# Side-chain swaps in a nanobody against a NIPSNAP domain-containing protein

Target, a NIPSNAP domain-containing protein from Microbacteriaceae: MRPPSTEPRVVQLRRYQLAPGSYAEFTQWWAERMRPLRLAAGFAIDFAYGLPESEEFVWAVSAAGDRTDFLALEAAYLASEARAEVMLTQPERALSMRVGFVDQVG

Starting nanobody, numbered sequentially along the chain: QVQLQESGGGLVEAGGSLRLSCLGSGLYYRVTNAGWFRQAPGKEREFVASINRAGTETNYADSVKGRFTISRDNAKNTVYLQMSSLKPEDTAVYYCAGAIKFRAPVWGQGTQVTVSS

Folding the sequences together gives this model.
Amino acid sequence: MRPPSTEPRVVQLRRYQLAPGSYAEFTQWWAERMRPLRLAAGFAIDFAYGLPESEEFVWAVSAAGDRTDFLALEAAYLASEARAEVMLTQPERALSMRVGFVDQVG
Amino acid sequence: QVQLQESGGGLVEAGGSLRLSCLGSGLYYRVTNAGWFRQAPGKEREFVASINRAGTETNYADSVKGRFTISRDNAKNTVYLQMSSLKPEDTAVYYCAGAIKFRAPVWGQGTQVTVSS
């Protein structure tokens, strides 16, 4: 358990059902391209886990401040050329994605 | 090595249509997803459209949905952007991009599209 932060943070959980057979390529692409992109954009990556038997990927991104701060950072990120370039290289799309803001419990 | 060359740009009146082509050469079989981006004066380059290798999945920027159609002909190593209902806001240099596994995309040199009112 990490010590409590003295600054508020907003955490967004992202849960993906990956396309059949795409797990290995997706997770490699994510580690090599998406993770550095998010960090360079000013996000932190709280965790990232793959579930190989069900081909799912679950990860969380966060930013300091409140939800308004997170949404502003996200808007700039979504509009950025850097993100668009990385997303062009994304392997087969996830079948579904569930995205939401979360609280830390415990 | 992959080379991409755009063509088909030009001057067109608002409401008109234009078709851009992106011809690939060299080791083009390495290209997976392909896309179009554009850069208007004084703005950052922005995403327009993308298509997967099989041509079965496409994505569009909200600003062009319903007006632009991306397609590809893998036998000719060519990706197309059919633009219709053009607006002055579509004025930009249009760039073709080809994705290579785990690397930055390959880019073409760009073709100018100018939409007059």

All structures and binding outcomes here came from prediction, and none was measured.

## G98K

The first variant put lysine at the binder's Gly98, in CDR3, which only grazed the target's Leu88. There was reason to expect that G98K made binding much weaker than in the starting design. No reliable pose emerged, perhaps because a long, charged side chain did not fit where glycine had sat.

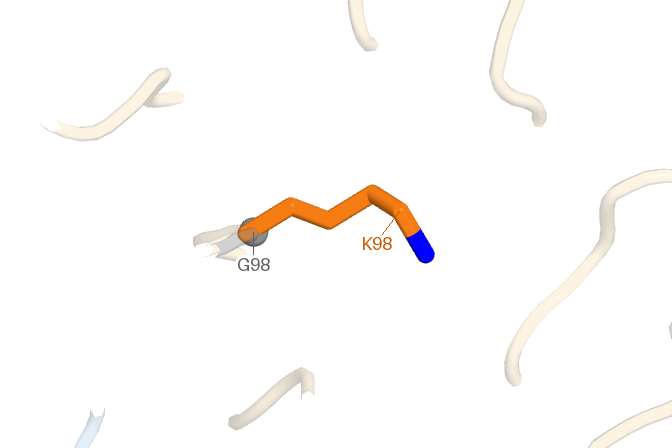
G98K laid onto the earlier pose, with the old residue gray and the new one orange; target residues, blue in these close-ups, are too distant to appear. Each close-up shows one of several predicted models, with close polar atoms joined by dashes; only those that persist from model to model count as bonds in the text.

## E57T

Glu57, in the binder's CDR2, made slight contact with the target's Arg93. With E57T installed, the nanobody was predicted to be a far inferior binder. Its placement became uncertain. So faint a contact hardly explained this, though losing a negative charge near the arginine may have mattered.

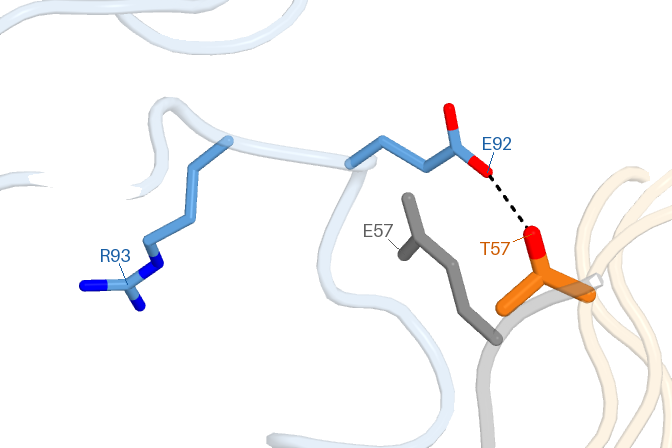
E57T with the target's Glu92 and Arg93.

## N33S + A99Y

The binder's Asn33, in CDR1, hydrogen-bonded to the target backbone at Leu88 and Gln90 and rested against Leu88. Its Ala99, in CDR3, lay against the target's Leu88 and Thr89. Modelled with the target, N33S + A99Y seemed a much weaker binder. It had no dependable pose. Serine may have been too short for the hydrogen bonds, or tyrosine too bulky for alanine's space.

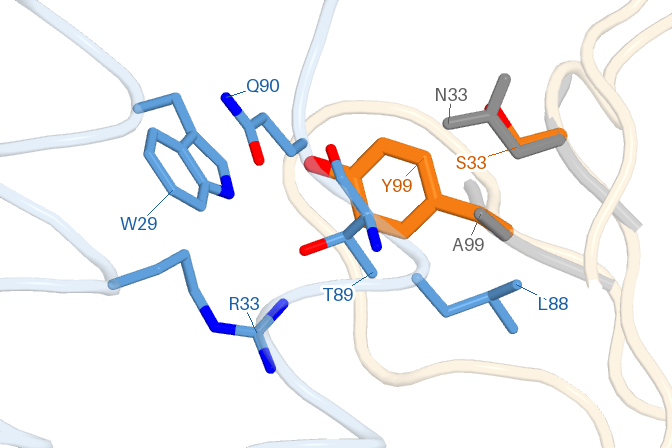
N33S + A99Y laid onto the earlier pose, with the target's Trp29, Arg33, Leu88, Thr89 and Gln90.

## P105A

Pro105, in the binder's CDR3, sat against the target's helical residues Glu85, Leu88 and Thr89. The P105A mutant was expected to bind far less avidly than the best design so far. The complex could not be modelled with confidence, and alanine probably offered too little surface to cover this patch.

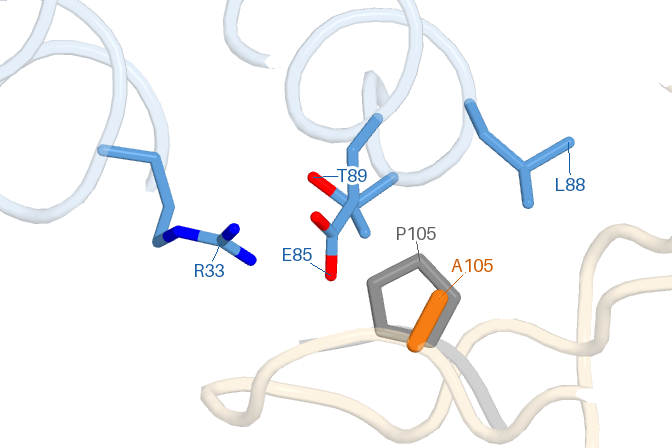
P105A with the target's Arg33, Glu85, Leu88 and Thr89.

## G35D + F102L

The binder's Gly35, in CDR1, brushed the target's Leu88, while Phe102, in CDR3, lay across the target's Glu25, Gln28 and Trp29. G35D + F102L was predicted to reduce affinity sharply. No convincing pose was found. A charge beside the nonpolar leucine could have been costly, as could the loss of the aromatic ring, and the two effects were not separated.

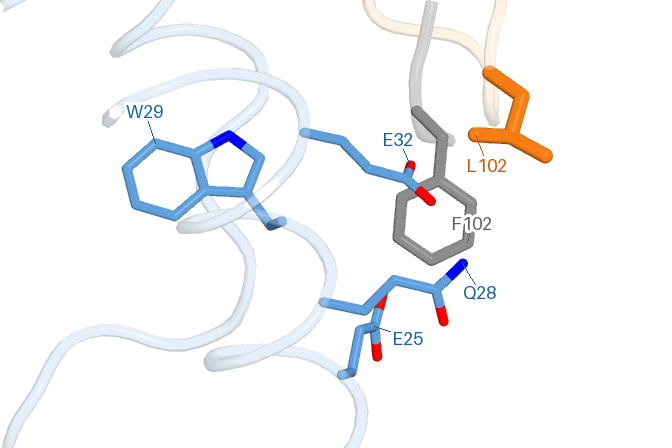
F102L, from the double variant laid onto the earlier pose, with the target's Glu25, Gln28, Trp29 and Glu32.

## N59D

Asn59, in the binder's CDR2, hydrogen-bonded to the target's Arg93. Computationally, the binder carrying N59D bound more favorably than the starting design, and it became the best design so far. Asp59 itself made only light contact with Arg93 in this model, but the binder's Glu57 now settled against the arginine. A second acidic side chain plausibly suited that positive charge, and later models of designs carrying Asp59 showed a salt bridge to it.

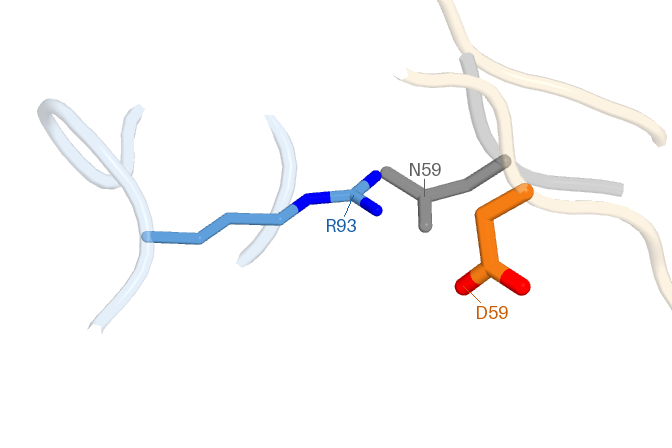
N59D with the target's Arg93.

## P105F

On the N59D design, phenylalanine replaced the binder's Pro105, which touched the target's Glu85, Leu88 and Thr89. There was reason to expect that P105F made binding weaker, and it was not kept.

The ring met the same residues, but the surroundings shifted. The binder's Phe37 and Arg45 lost their close packing with the target's Ala84 and Glu81, respectively. The binder's Phe47 gained a backbone hydrogen bond to Glu81, its Arg103 formed a salt bridge with the target's Glu32, and the backbone hydrogen bond to the target's Arg33 passed from Arg103 to Phe102. The ring may have been too large to fit without displacing the framework.

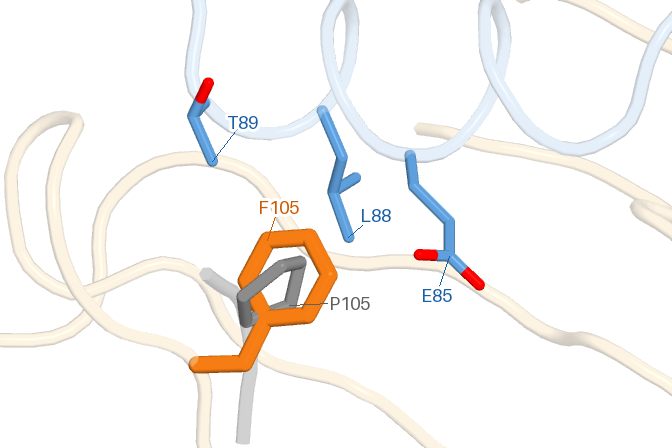
P105F with the target's Glu85, Leu88 and Thr89.

## A34E

Ala34, in the binder's CDR1, had marginal contact with the target's Leu88. With A34E installed, the nanobody was predicted to be a much poorer binder. It had no trustworthy pose. This position usually faces into the nanobody core, so glutamate may have disturbed the fold.

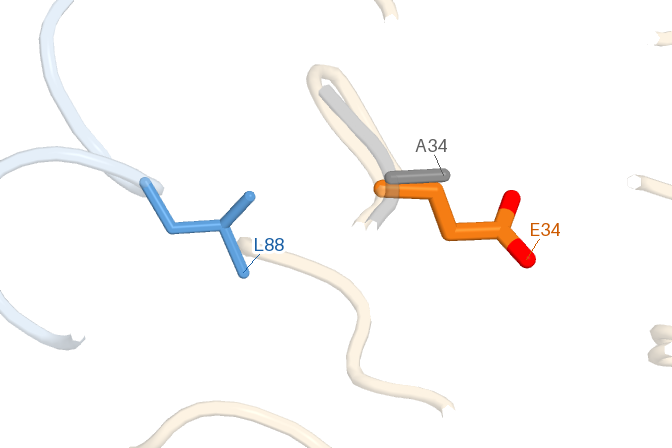
A34E laid onto the earlier pose, with the target's Leu88.

## P105L

This variant put leucine in place of the binder's Pro105, against the target's Glu85, Leu88 and Thr89. In the modelled complex, P105L seemed a stronger binder, and N59D + P105L became the best design so far.

Leucine kept those contacts. The binder's Phe37 now reached the target's Leu88 while Ala99 drew away from it, and the binder's Phe102 left the target's Gln28 and gained Thr89 and Gln90. A medium-sized, branched hydrocarbon apparently filled the site more fully than alanine or proline without the bulk of phenylalanine.

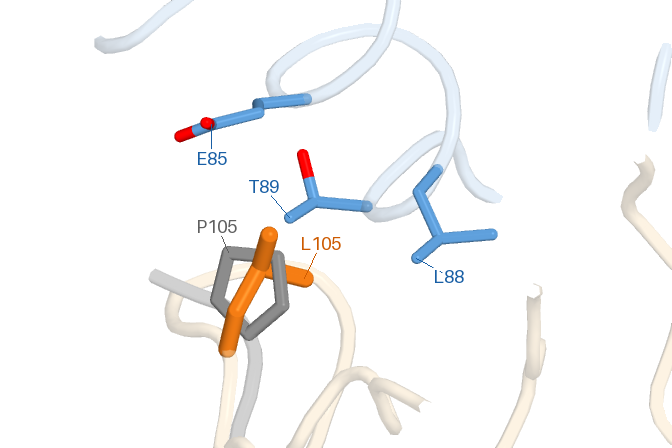
P105L with the target's Glu85, Leu88 and Thr89.

## S50F + R103D

The binder's Ser50, in CDR2, skimmed the target's Leu88. Its Arg103, in CDR3, made a salt bridge with the target's Glu32 and a backbone hydrogen bond to Arg33. The S50F + R103D mutant was expected to bind less avidly than the best design so far.

Phe50 gained contact with the target's Leu88 and Arg93, but Asp103 only grazed Arg33 and Thr89. The binder's Phe102 moved from the target's Thr89 and Gln90 to Gln28 and Trp29, taking over the hydrogen bond to Arg33. Reversing the charge near Glu32 was a plausible cost, though Phe50 could also have contributed.

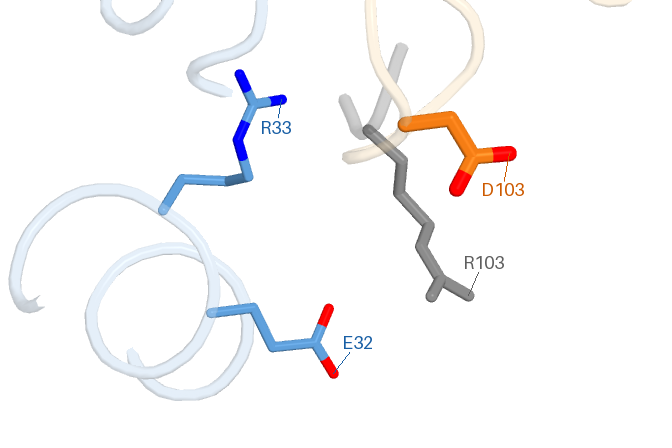
R103D, from the double variant, with the target's Glu32 and Arg33.

## A104N

Ala104, in the binder's CDR3, lightly touched the target's Arg33 and Thr89. A104N was predicted to be roughly affinity-neutral and was not carried forward. Asparagine made the same faint contacts, suggesting that this position contributed little.

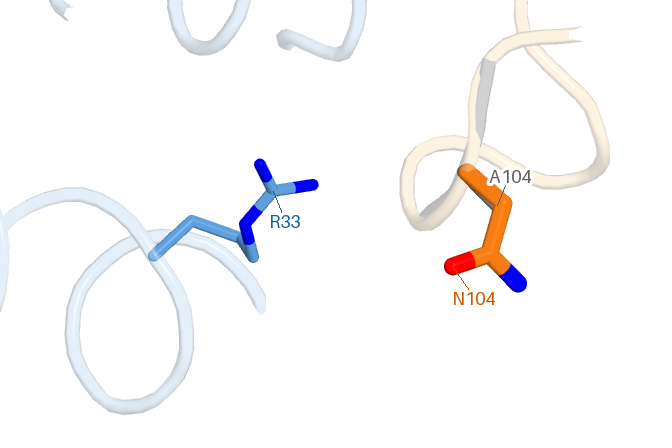
A104N with the target's Arg33.

## F102S + R103F

The binder's Phe102 now lay against the target's Glu25, Thr89, Gln90 and Pro91, while Arg103 held its salt bridge to Glu32 and backbone hydrogen bond to Arg33. Computationally, the binder carrying F102S + R103F bound more favorably than the best design so far, and both swaps joined N59D and P105L.

Ser102 made no lasting contact. Phe103 kept the backbone hydrogen bond and spread over the target's Glu25, Gln28, Trp29, Glu32 and Arg33. In effect, the ring had moved one position along the loop, where it seemed better placed to cover the tryptophan and the hydrocarbon portions of the surrounding polar side chains. This variant alone could not apportion the gain between the swaps.

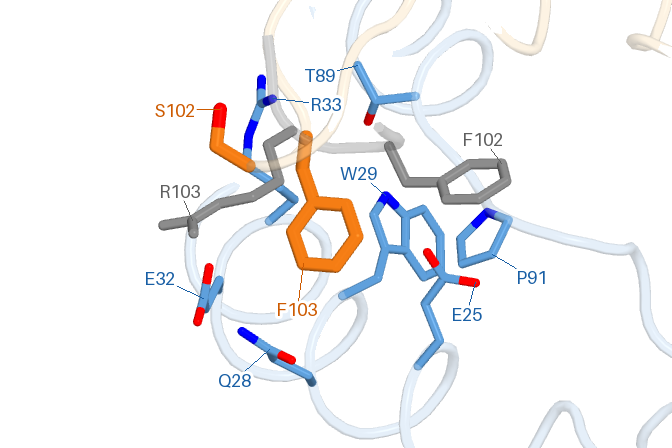
F102S + R103F with the target's Glu25, Gln28, Trp29, Glu32, Arg33, Thr89 and Pro91.

## N33T

The binder's Asn33 still hydrogen-bonded to the target backbone at Leu88 and Gln90. There was reason to expect that N33T made binding much weaker. Threonine stayed against Leu88 but lost the hydrogen bonds. Its short hydroxyl side chain probably could not reproduce the reach and geometry of asparagine's amide.

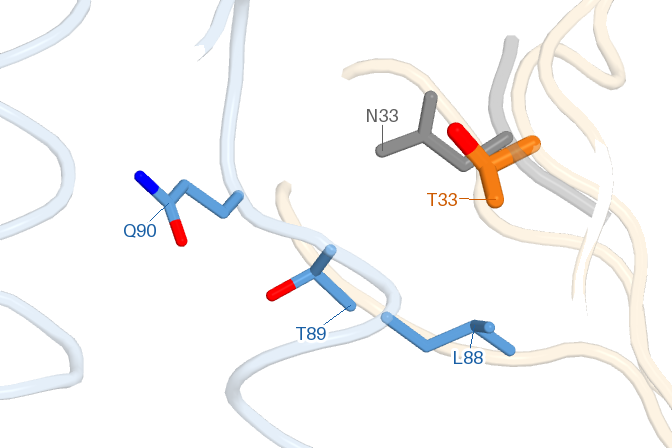
N33T with the target's Leu88, Thr89 and Gln90.

## A104N beside Phe103

The binder's Ala104, still only brushing the target's Arg33 and Thr89, was swapped again in the altered loop. With A104N installed, the nanobody was predicted to be an about equivalent binder, and alanine stayed.

Asn104 and the backbone of the binder's Ser102 now hydrogen-bonded to the target's Arg33, and Phe103 reached the target's Pro91, while the binder's Ala99 lost Thr89. The added hydrogen bonds may merely have replaced bonds to water or offset the lost packing.

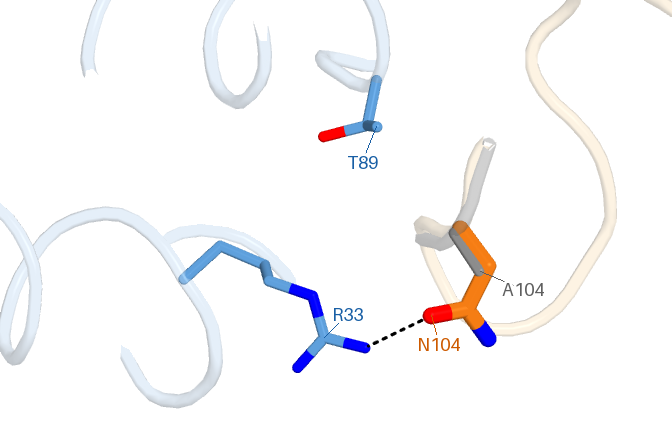
A104N with the target's Arg33 and Thr89.

## L105P

This swap returned the binder's Leu105, lying against the target's Glu85, Leu88 and Thr89, to proline. Modelled with the target, L105P seemed a far weaker binder.

Proline touched the same residues, and the binder's Ala99 regained Leu88. However, the binder's Phe37 lost Leu88, Asp59 lost its salt bridge to the target's Arg93, and Phe103 lost the target's Glu25. Leucine apparently helped seat the whole interface.

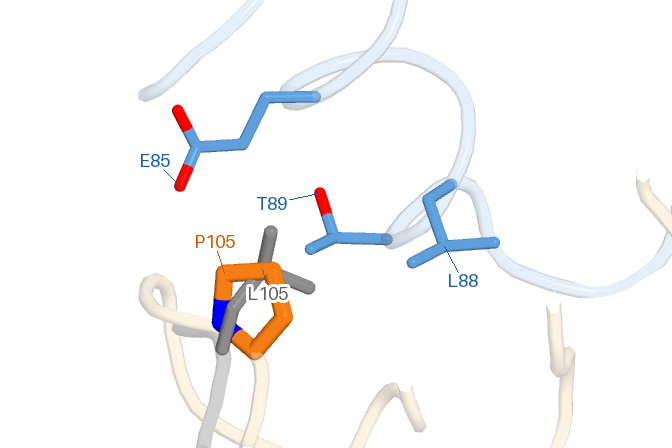
L105P with the target's Glu85, Leu88 and Thr89.

## N33S + F103V

The binder's Asn33 bonded to the target backbone at Leu88 and Gln90, and its Phe103 covered the patch around the target's Trp29. The N33S + F103V mutant was expected to bind much less avidly than the best design so far.

Ser33 retained only its contact with Leu88, and Val103 only the backbone hydrogen bond to the target's Arg33. The binder's Ser102 picked up the target's Glu25 and Pro91, hydrogen-bonding to the former, but the Asp59 salt bridge disappeared. Both smaller side chains gave up interactions, so either could have driven the decline.

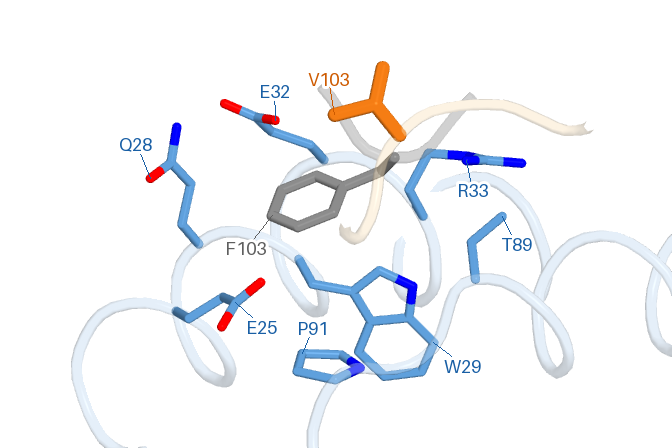
F103V, from the double variant, with the target's Glu25, Gln28, Trp29, Glu32 and Arg33.

## G35L + D59L

The binder's Gly35 sat at the fringe of the target's Leu88, and Asp59 formed a salt bridge with the target's Arg93. G35L + D59L was predicted to reduce affinity greatly. No reliable pose remained. Leucine could not pair with the arginine's charge, and added bulk at position 35 may have caused crowding, but neither swap was tested alone.

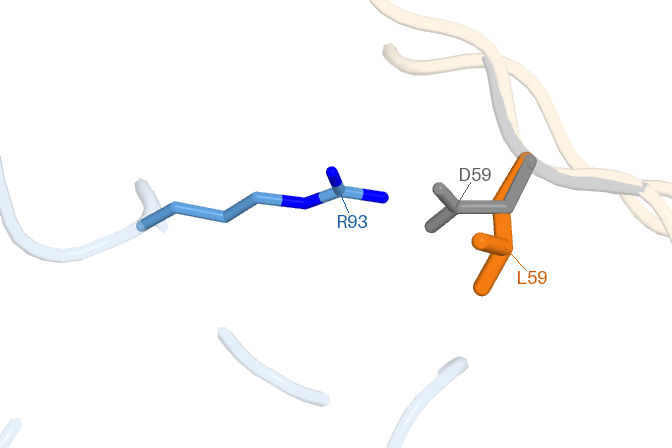
D59L, from the double variant laid onto the earlier pose, with the target's Arg93.

## F103R

The binder's Phe103, spread over the target's Glu25, Gln28, Trp29, Glu32 and Arg33, was returned to arginine while Ser102 stayed. Computationally, the binder carrying F103R bound less favorably than the best design so far.

Arg103 kept only the backbone hydrogen bond to Arg33, without recovering its salt bridge to Glu32, and Ser102 gained a hydrogen bond to Glu25. This single swap showed that the predictions preferred phenylalanine beside Ser102, probably for the surface its ring covered.

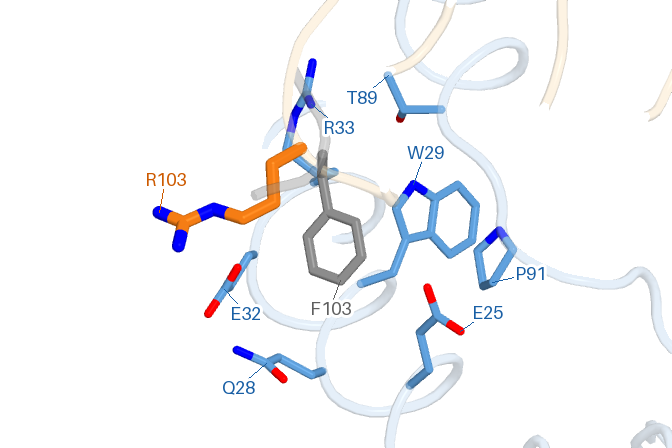
F103R with the target's Glu25, Gln28, Trp29, Glu32 and Arg33.

## The resulting design

The best design overall carried N59D + F102S + R103F + P105L. It was predicted to bind far better than the starting nanobody, with a confidently modelled interface.

Final sequence: QVQLQESGGGLVEAGGSLRLSCLGSGLYYRVTNAGWFRQAPGKEREFVASINRAGTETDYADSVKGRFTISRDNAKNTVYLQMSSLKPEDTAVYYCAGAIKSFALVWGQGTQVTVSS

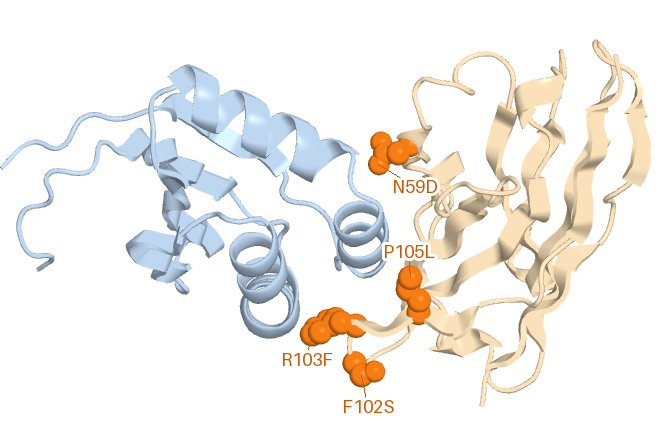
The final complex, with the target pale blue, the binder pale orange and the side chains that differ from the start as orange spheres.

## What this target wants from a binder

The predictions favored a medium-sized aliphatic residue, leucine, at binder position 105, against the target's Glu85, Leu88 and Thr89. The binder's Phe37, Phe47, Ala99 and Trp107 completed the packing along that helix, and Arg45 formed salt bridges with the target's Glu81 and Glu85. Over the target's Trp29 and its helical neighbors, the predictions favored an aromatic ring at binder position 103, with serine accepted at 102. They also favored the binder's Asn33 for hydrogen bonds to the target backbone at Leu88 and Gln90, and the acidic pair Glu57 and Asp59 for the target's Arg93.

The predictions argued against short hydroxyl side chains at binder position 33, alanine, proline or phenylalanine at 105, and removing the acids facing Arg93. Large or charged replacements for the binder's small Ala34, Gly35, Gly98 and Ala99 also fared badly, although those at 35 and 99 were only tried in pairs. Asparagine at 104 was tolerated, but even when it added a hydrogen bond, it brought no predicted gain.